Side-chain replacements in an antibody Fv modelled against S-adenosylmethionine decarboxylase

The target, from a Thorarchaeota archaeon and possibly a single domain of the enzyme, has the sequence: MMSLGVSVLIDLFGVTDPRPHQADWWERTLEDAVRVAGLTEIGLLAHQFPDQLHPGAGGLGHERPGGATAVALLAESHISVHTWPEFGRVLVDILTCGSNMDVDAVADLIEKSVPHTDMVVTRVPRGGDHE

The starting Fv has the sequence: VH: QVQLVQSGAEVKKPGASVKVSCKASGYTNTSLTISWVRQAPGQGLEWMGVIKYFGRTNYAQKLQGRVTMTTDTSTSTAYMELRSLRSDDTAVYYCARIVSGAAMVWGQGTTVTVSS VL: DIQMTQSPSSLSASVGDRVTITCRASEDIPNIFSWYQQKPGKAPKLLIYADSQLHTGVPSRFSGSGSGTDFTLTISSLQPEDFATYYCQQGFYIWTFGQGTKLEIK

In silico complex, binder last:
Amino acid sequence: MMSLGVSVLIDLFGVTDPRPHQADWWERTLEDAVRVAGLTEIGLLAHQFPDQLHPGAGGLGHERPGGATAVALLAESHISVHTWPEFGRVLVDILTCGSNMDVDAVADLIEKSVPHTDMVVTRVPRGGDHE
Amino acid sequence: QVQLVQSGAEVKKPGASVKVSCKASGYTNTSLTISWVRQAPGQGLEWMGVIKYFGRTNYAQKLQGRVTMTTDTSTSTAYMELRSLRSDDTAVYYCARIVSGAAMVWGQGTTVTVSS
Amino acid sequence: DIQMTQSPSSLSASVGDRVTITCRASEDIPNIFSWYQQKPGKAPKLLIYADSQLHTGVPSRFSGSGSGTDFTLTISSLQPEDFATYYCQQGFYIWTFGQGTKLEIK
Repeated sequence: MMSLGVSVLIDLFGVTDPRPHQADWWERTLEDAVRVAGLTEIGLLAHQFPDQLHPGAGGLGHERPGGATAVALLAESHISVHTWPEFGRVLVDILTCGSNMDVDAVADLIEKSVPHTDMVVTRVPRGGDHE
Repeated sequence: QVQLVQSGAEVKKPGASVKVSCKASGYTNTSLTISWVRQAPGQGLEWMGVIKYFGRTNYAQKLQGRVTMTTDTSTSTAYMELRSLRSDDTAVYYCARIVSGAAMVWGQGTTVTVSS
Repeated sequence: DIQMTQSPSSLSASVGDRVTITCRASEDIPNIFSWYQQKPGKAPKLLIYADSQLHTGVPSRFSGSGSGTDFTLTISSLQPEDFATYYCQQGFYIWTFGQGTKLEIK
């Protein structure tokens, strides 16, 4: 069976370090990921969700840290990230349609760059014949 | 959580081959990074090699040419085949799942005995 | 090739003692060090990963430290269940183990 592409889904758990929940951290990390993938970046967008003040009883508040979302747009591929500091989670999606992407190198970079207690990698074929 | 269940004990003659399986229960369609480690009787741990998420391998120099590691993602099973067995290959063979550069989960071990 | 020298090779200690086991790498390479405990007839068990991170469920009397080429596992107050063989491991995907330290009850 031929697929048009593959999705590589990377779920990182126990991510309590604040750095991988910052958009500017992911801007730098995704630039590195594009470089190790061996592909050319078309664009990169990252967004920082603001910390939220969570009012407590009696008027005392505390901040809930904001996460980040980011996407690197590549020739025939993209890499996207979304983080949830409140759950210590980072989700990375890689969709690639070409054999030129070094997905192992991208996964290695992410595993080494993001402190975590567990990591699950799933591979899903995409866009193949479905009869 | 995740368990690694290995195939049973094997007795082999010198010159034969052995293939040990390592099934990851609790996941389906999951790509695994699996390290293989052996331990001869009364000896320390010896790294044999690694197979990464999508089939890329690195083998210990000493075993290069005699070992092959593979995976079957559909069954979440890793395999290690050691060929041209010698008596000093007698050991317990372990698979281990790498997380953060460490063996977070170990298989129960497979005893391989090579005797004439 | 990285060589790992683990010391001591064996150690006798009493319950309540502070125990230190050292691992030295032959080269100052970016270090990801892990420590394992193994009891006879059992698979090894992870204690410390990423140099100093305590694995889930491991008692806080275990700690890892070090930098450069020298790394240390410390047990702050030895318990009866801690008598085992201990191994250090260097590397993220390509591994080298130390020779092991057998910890025996005095």

The site spans a helical face bearing Asp104, Ala107, Asp108, Glu111 and Lys112, a loop containing Pro115 and His116, and strand residues Val8 and Thr117 to Arg123. Antibody residues carry H: (heavy) or L: (light) and are numbered sequentially along each chain; target residues have no prefix. All structures and binding effects described here are computed, not measured in a laboratory. Each design modifies the best one so far, called the reference, which is initially the starting Fv.

The first design combines H:N29H, H:R97N and H:S100Y, and ranks far worse. It yields no reliable pose, so explanations must be inferred from the reference. There, H:Arg97 forms a salt bridge with Asp118 that neutral asparagine cannot keep, and H:Ser100 hydrogen-bonds to His116 where tyrosine may be too large. H:Asn29 only grazes Thr122.

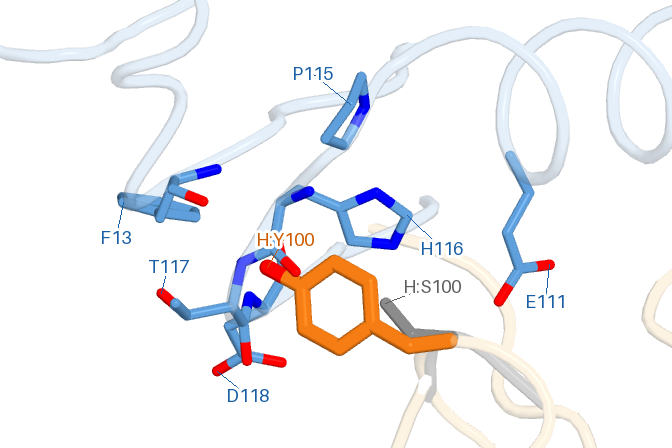
H:S100Y laid onto the reference pose near His116 and Asp118, with the old side chain gray, the new one orange and target residues blue. The close-ups each come from a single predicted structure, whose polar contacts are dashed; the text goes by what most predictions agree on, which may be fewer bonds.

Together, H:Y53F, H:R56S and L:F92Y are predicted to diminish binding greatly, and the pose is uncertain. They remove the hydroxyl linking H:Tyr53 to Glu111 and the charge pairing H:Arg56 with Asp102 and Asp104, while adding a hydroxyl to the ring against Glu111 and Lys112. Their separate effects cannot be resolved.

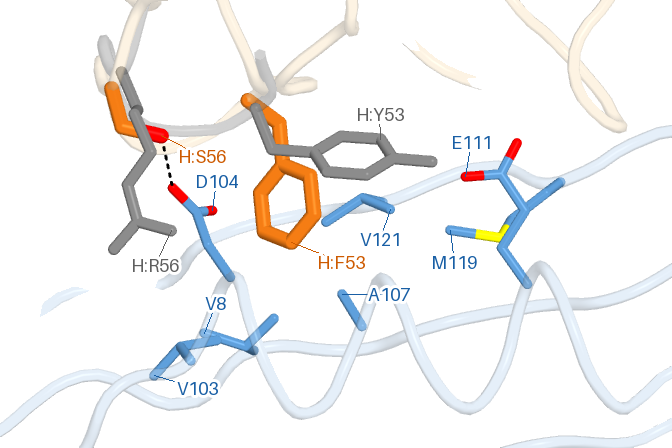
H:Y53F and H:R56S with Asp104, Ala107, Glu111 and Met119.

A design with H:S31Y, H:F54L and L:Y49A is a far poorer predicted binder, without a dependable pose. H:Phe54 lies against Val8, Val103, Asp104, Val121 and Arg123, a largely nonpolar patch that leucine may fill less well. Tyrosine could also disturb the backbone hydrogen bonding between H:Ser31 and Val121. L:Tyr49 has little contact to lose.

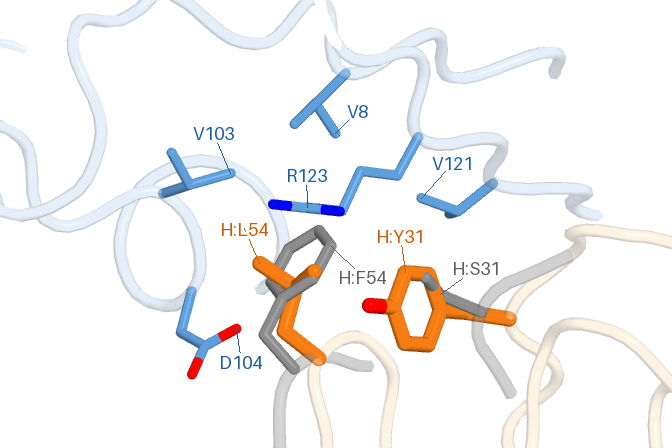
H:F54L and H:S31Y with Val8, Val103 and Val121.

The replacements H:F54G, L:Y49K and L:Y93H also rank far worse, and the model cannot place the antibody confidently. Glycine removes the H:Phe54 ring altogether, and histidine may not reproduce the hydrogen bonds from L:Tyr93 to Asp108 and Glu111.

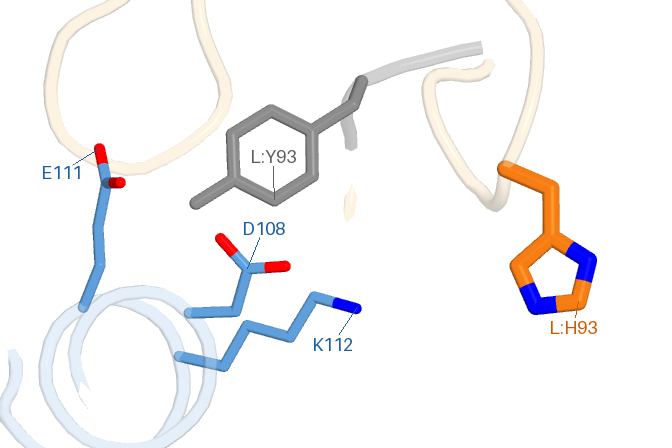
L:Y93H laid onto the reference pose beside Asp108, Glu111 and Lys112.

Combining H:S31Y, H:S100T and L:Y93W is predicted to be very harmful. No credible pose emerges, but each replacement adds bulk at a hydrogen-bonding position, facing Val121, His116 and the helix respectively, so crowding is plausible.

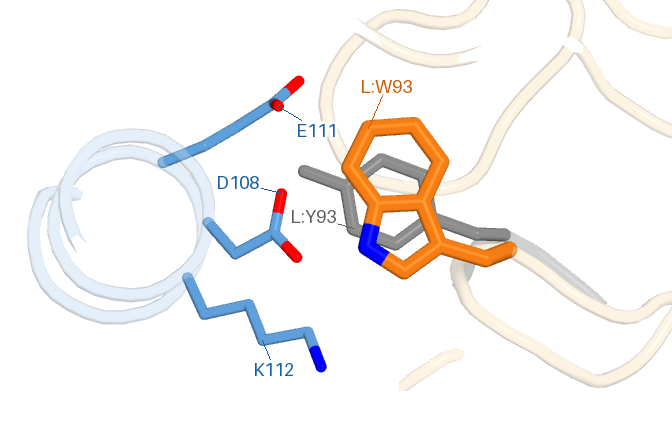
L:Y93W superposed on the reference pose near Asp108, Glu111 and Lys112.

With H:F54Q, H:R97S and L:F92Y, the Fv is predicted to bind much more weakly and has no settled pose. Polar glutamine seems ill suited to the valines around H:Phe54, and serine cannot supply the charge that H:Arg97 offers Asp118.

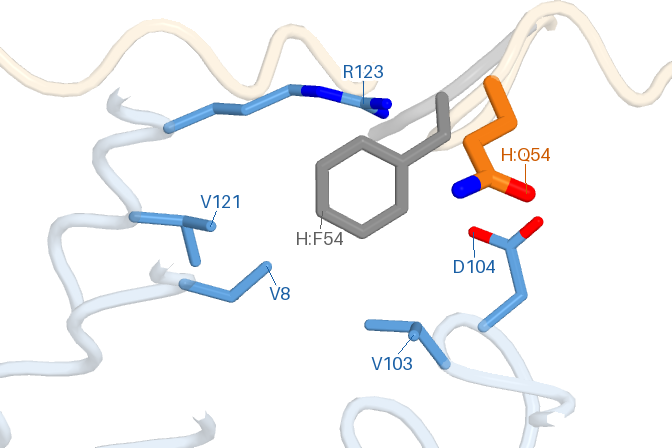
H:F54Q laid onto the reference pose among Val8, Val103 and Val121.

Introducing tryptophans through H:N29W, H:Y53W and L:F92W gives a far worse ranking, again without a trustworthy pose. H:Tyr53 already packs against Ala107, Met119 and Val121, and L:Phe92 against the helix, so larger rings may not fit.

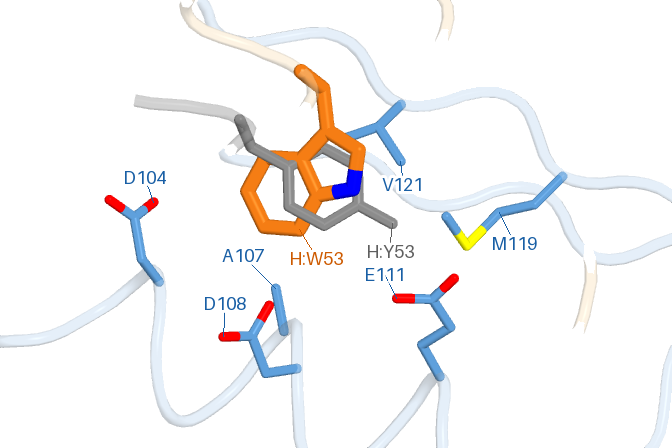
H:Y53W with Ala107, Glu111, Met119 and Val121.

The pair H:T30S and H:R56S is predicted to boost binding, and this design becomes the reference. H:Ser30 touches Val120 more lightly than threonine does, and H:Ser56 gives up the salt bridges to Asp102 and Asp104 without forming any lasting contact. Nearby, H:Ser31 now packs on Val121, and H:Val99 gains contact with His116. The contacts do not clearly explain the gain, but the H:Arg56 salt bridges appear dispensable.

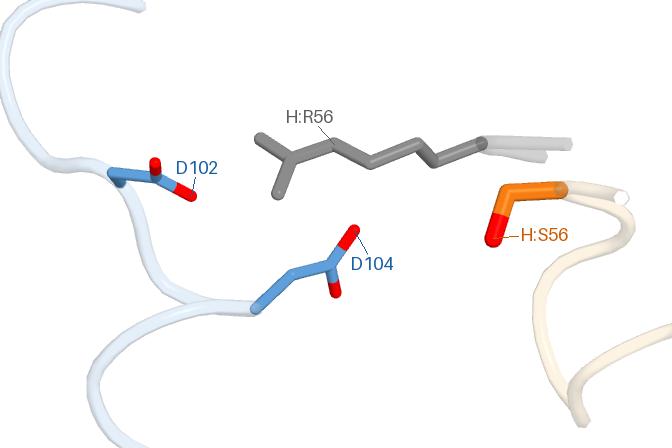
H:R56S with Asp102 and Asp104.

On this background, H:K52F, H:Y53F and H:V99T make a much poorer predicted binder whose pose is unresolved. Phenylalanine cannot maintain the salt bridge from H:Lys52 to Asp108, one possible cause. The other replacements alter polarity with little change in size, beside Met119 and His116 respectively.

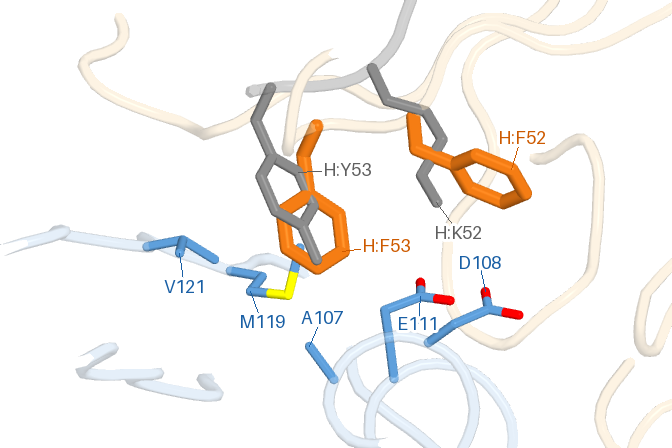
H:Y53F and H:K52F with Asp108, Glu111 and Met119.

A design carrying H:N29F, L:F92Y and L:Y93T ranks far below the reference and lacks a reliable pose. Threonine is probably too short for the hydrogen bond from L:Tyr93 to Glu111, and phenylalanine adds bulk where H:Asn29 just brushes Val120. The cause remains unclear.

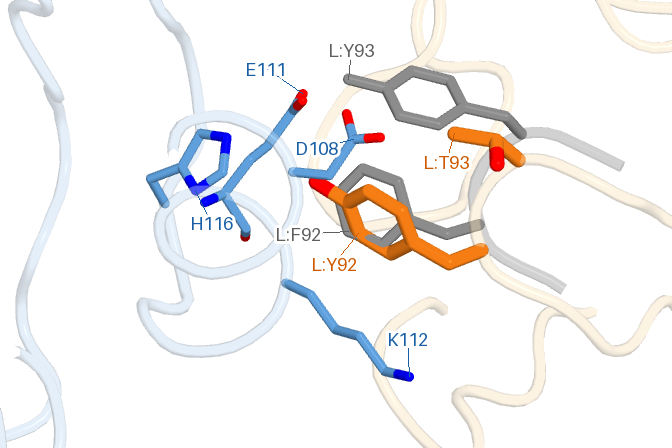
L:F92Y and L:Y93T with Asp108, Glu111 and Lys112.

H:S100Y with H:M104Y is predicted to diminish binding sharply, leaving no convincing pose. H:Ser100 sits closely against His116 and H:Met104 against Thr117, suggesting little room for added rings along this stretch.

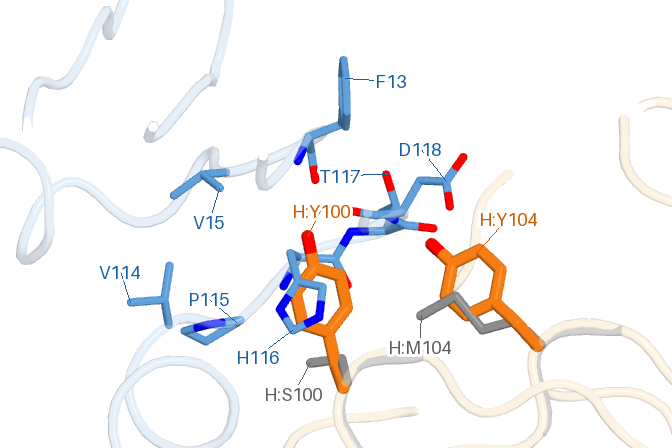
H:S100Y and H:M104Y laid onto the reference pose near His116 and Thr117.

The design with H:V99A and L:Y93D is predicted to bind more tightly and takes over as the reference. H:Ala99 keeps the packing on His116 and Thr117 but no longer reaches Asp118. L:Asp93 exchanges a hydrogen bond to Glu111 for a salt bridge with Lys112, although it lies near the like charge of Asp108. H:Lys52 also gains a salt bridge with Glu111. Better charge pairing may contribute, but neither replacement is tested alone.

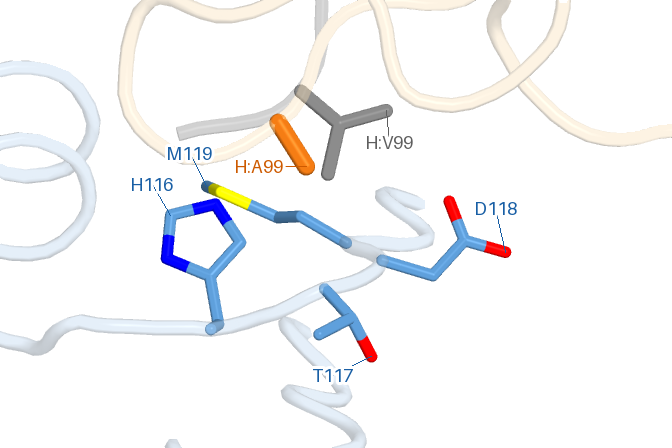
H:V99A with His116, Thr117 and Asp118.

Adding H:Y53F, H:I98V and L:Q53I gives a better predicted binder, which becomes the reference. H:Phe53 loses the hydrogen bonds to Glu111 and the Asp108 backbone but retains the packing on Ala107, Met119 and Val121. The ring therefore seems to matter more than the hydroxyl, even though H:Y53F also appears in earlier, poorly ranked combinations. H:Val98 makes no persistent contact and L:Ile53 only skims Pro115, leaving the gain itself unexplained.

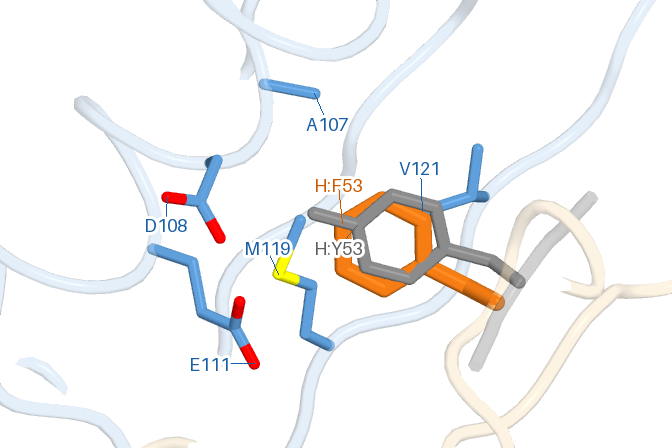
H:Y53F with Ala107, Glu111, Met119 and Val121.

H:K52F together with H:A99T ranks worse, and the reference stands. H:Phe52 scarcely meets Asp108, whereas lysine pairs with both Asp108 and Glu111. H:Thr99 packs on His116 and Thr117 as alanine does, while H:Tyr27 loses Val120 and H:Phe53 loses Ala107. Removing a positive charge from this acidic surface is the likelier cause.

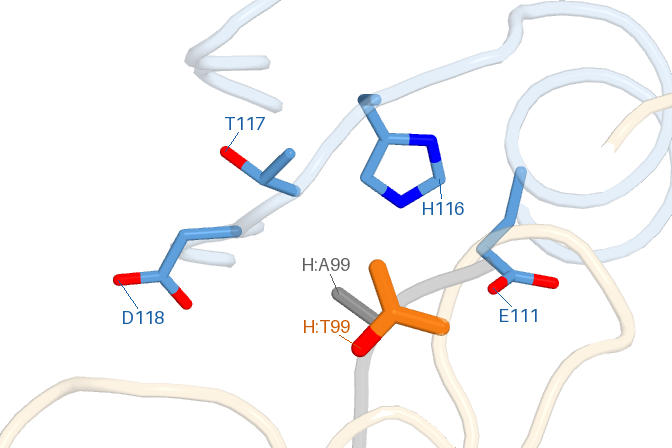
H:A99T with Glu111, His116 and Thr117.

The combination of H:T33A, H:A99T and L:F92Y is predicted to be helpful and is carried forward as the reference. H:Ala33 relinquishes a marginal contact with Glu111, and H:Thr99 adds a backbone hydrogen bond to that residue. L:Tyr92 trades packing on the helix for a backbone hydrogen bond to Lys112. H:Ser30 engages Val120 and the Val121 backbone, and L:Asp93 no longer crowds Asp108, although H:Lys52 loses its salt bridge with Glu111. Since H:Thr99 and L:Tyr92 also occur in poorer designs, their value may depend on context.

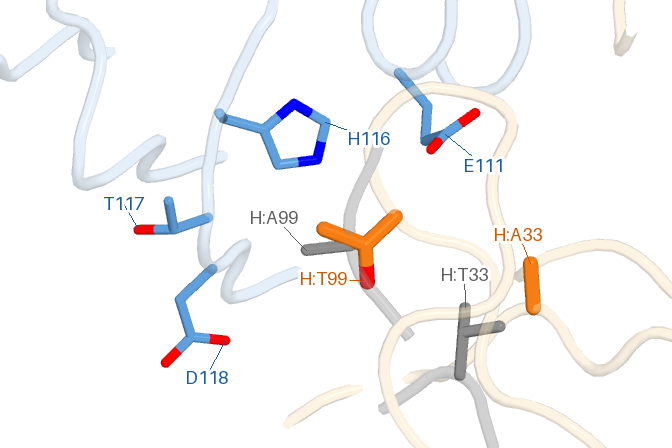
H:A99T and H:T33A with Glu111, His116 and Thr117.

With H:F53I, H:F54Y and H:S100D, predicted binding is far weaker and no pose is dependable. Isoleucine removes the ring lying between helix and strand, tyrosine brings a hydroxyl to the valine patch, and aspartate places a negative charge near Glu111. Any of these could be responsible.

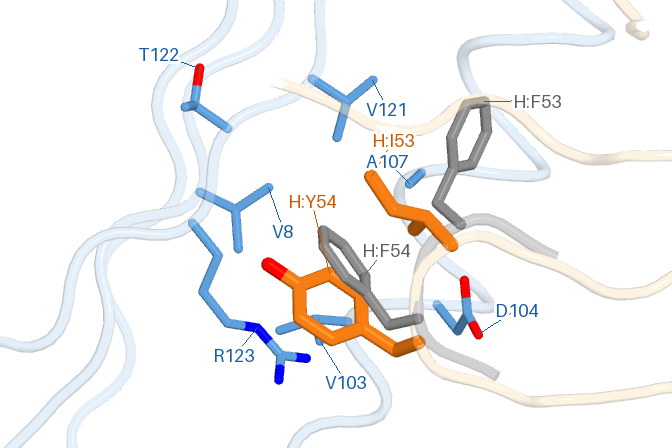
H:F54Y and H:F53I laid onto the reference pose near Val8, Val103, Ala107 and Val121.

A design bearing H:S100G, L:Y49F and L:I53K ranks far worse. H:Gly100 keeps the backbone hydrogen bond to Glu111 but loses the bonds to His116, and H:Ser30 disengages from the strand. L:Phe49 packs on Thr117 and L:Lys53 bonds to the His116 backbone, evidently without compensating. Loss of the serine hydroxyl is a plausible cause.

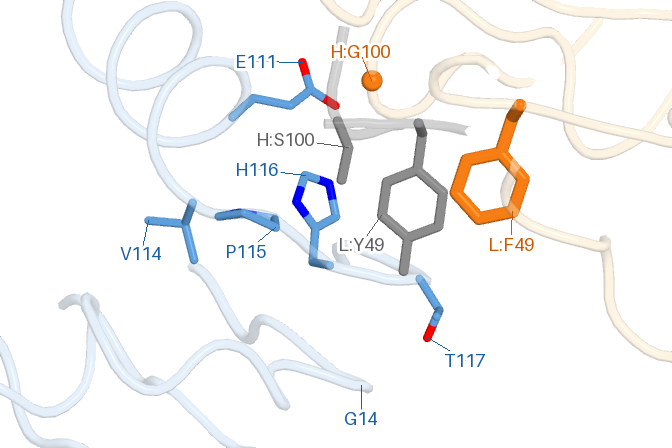
H:S100G and L:Y49F with Glu111, His116 and Thr117.

The best design overall ranks far better than the starting Fv and has a confidently predicted interface. It carries H:T30S, H:T33A, H:Y53F, H:R56S, H:I98V, H:V99T, L:Q53I, L:F92Y and L:Y93D, giving the sequence: VH: QVQLVQSGAEVKKPGASVKVSCKASGYTNSSLAISWVRQAPGQGLEWMGVIKFFGSTNYAQKLQGRVTMTTDTSTSTAYMELRSLRSDDTAVYYCARVTSGAAMVWGQGTTVTVSS VL: DIQMTQSPSSLSASVGDRVTITCRASEDIPNIFSWYQQKPGKAPKLLIYADSILHTGVPSRFSGSGSGTDFTLTISSLQPEDFATYYCQQGYDIWTFGQGTKLEIK

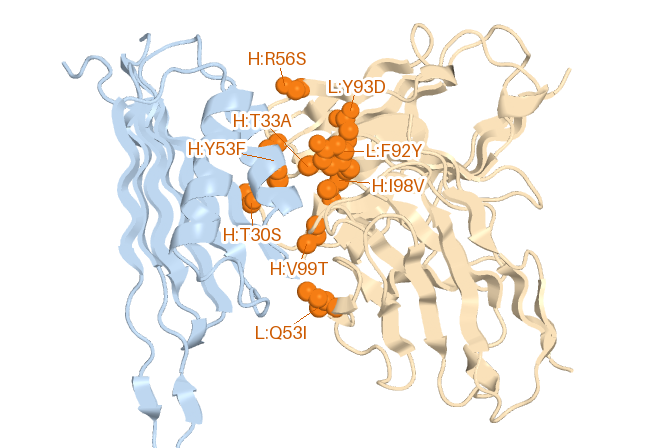
The final complex, with the target pale blue, the binder pale orange and side chains that differ from the start as orange spheres.

Against this target, the predictions favor phenylalanines at H:53 and H:54, covering the nonpolar surface formed by Ala107, Met119, Val121, Val8 and Val103. They favor positive charges at H:Lys52 and H:Arg97, opposite Asp108 and Asp118. Small hydroxyl-bearing residues suit the close approaches: H:Ser30 and H:Ser31 along Val120 and Val121, H:Thr99 and H:Ser100 beside Glu111 and His116, and H:Ser56, which hydrogen-bonds to Asp104 in the best design. The light chain meets Lys112 through L:Ile32 and L:Tyr92, whereas the L:Asp93 salt bridge does not persist as a steady contact.

The predictions argue against replacing H:Lys52, H:Phe54, H:Arg97 or H:Ser100, against tryptophan or isoleucine at H:53, and against large rings at H:29 and H:31. Because every design changes several residues at once, these preferences are inferences from combinations.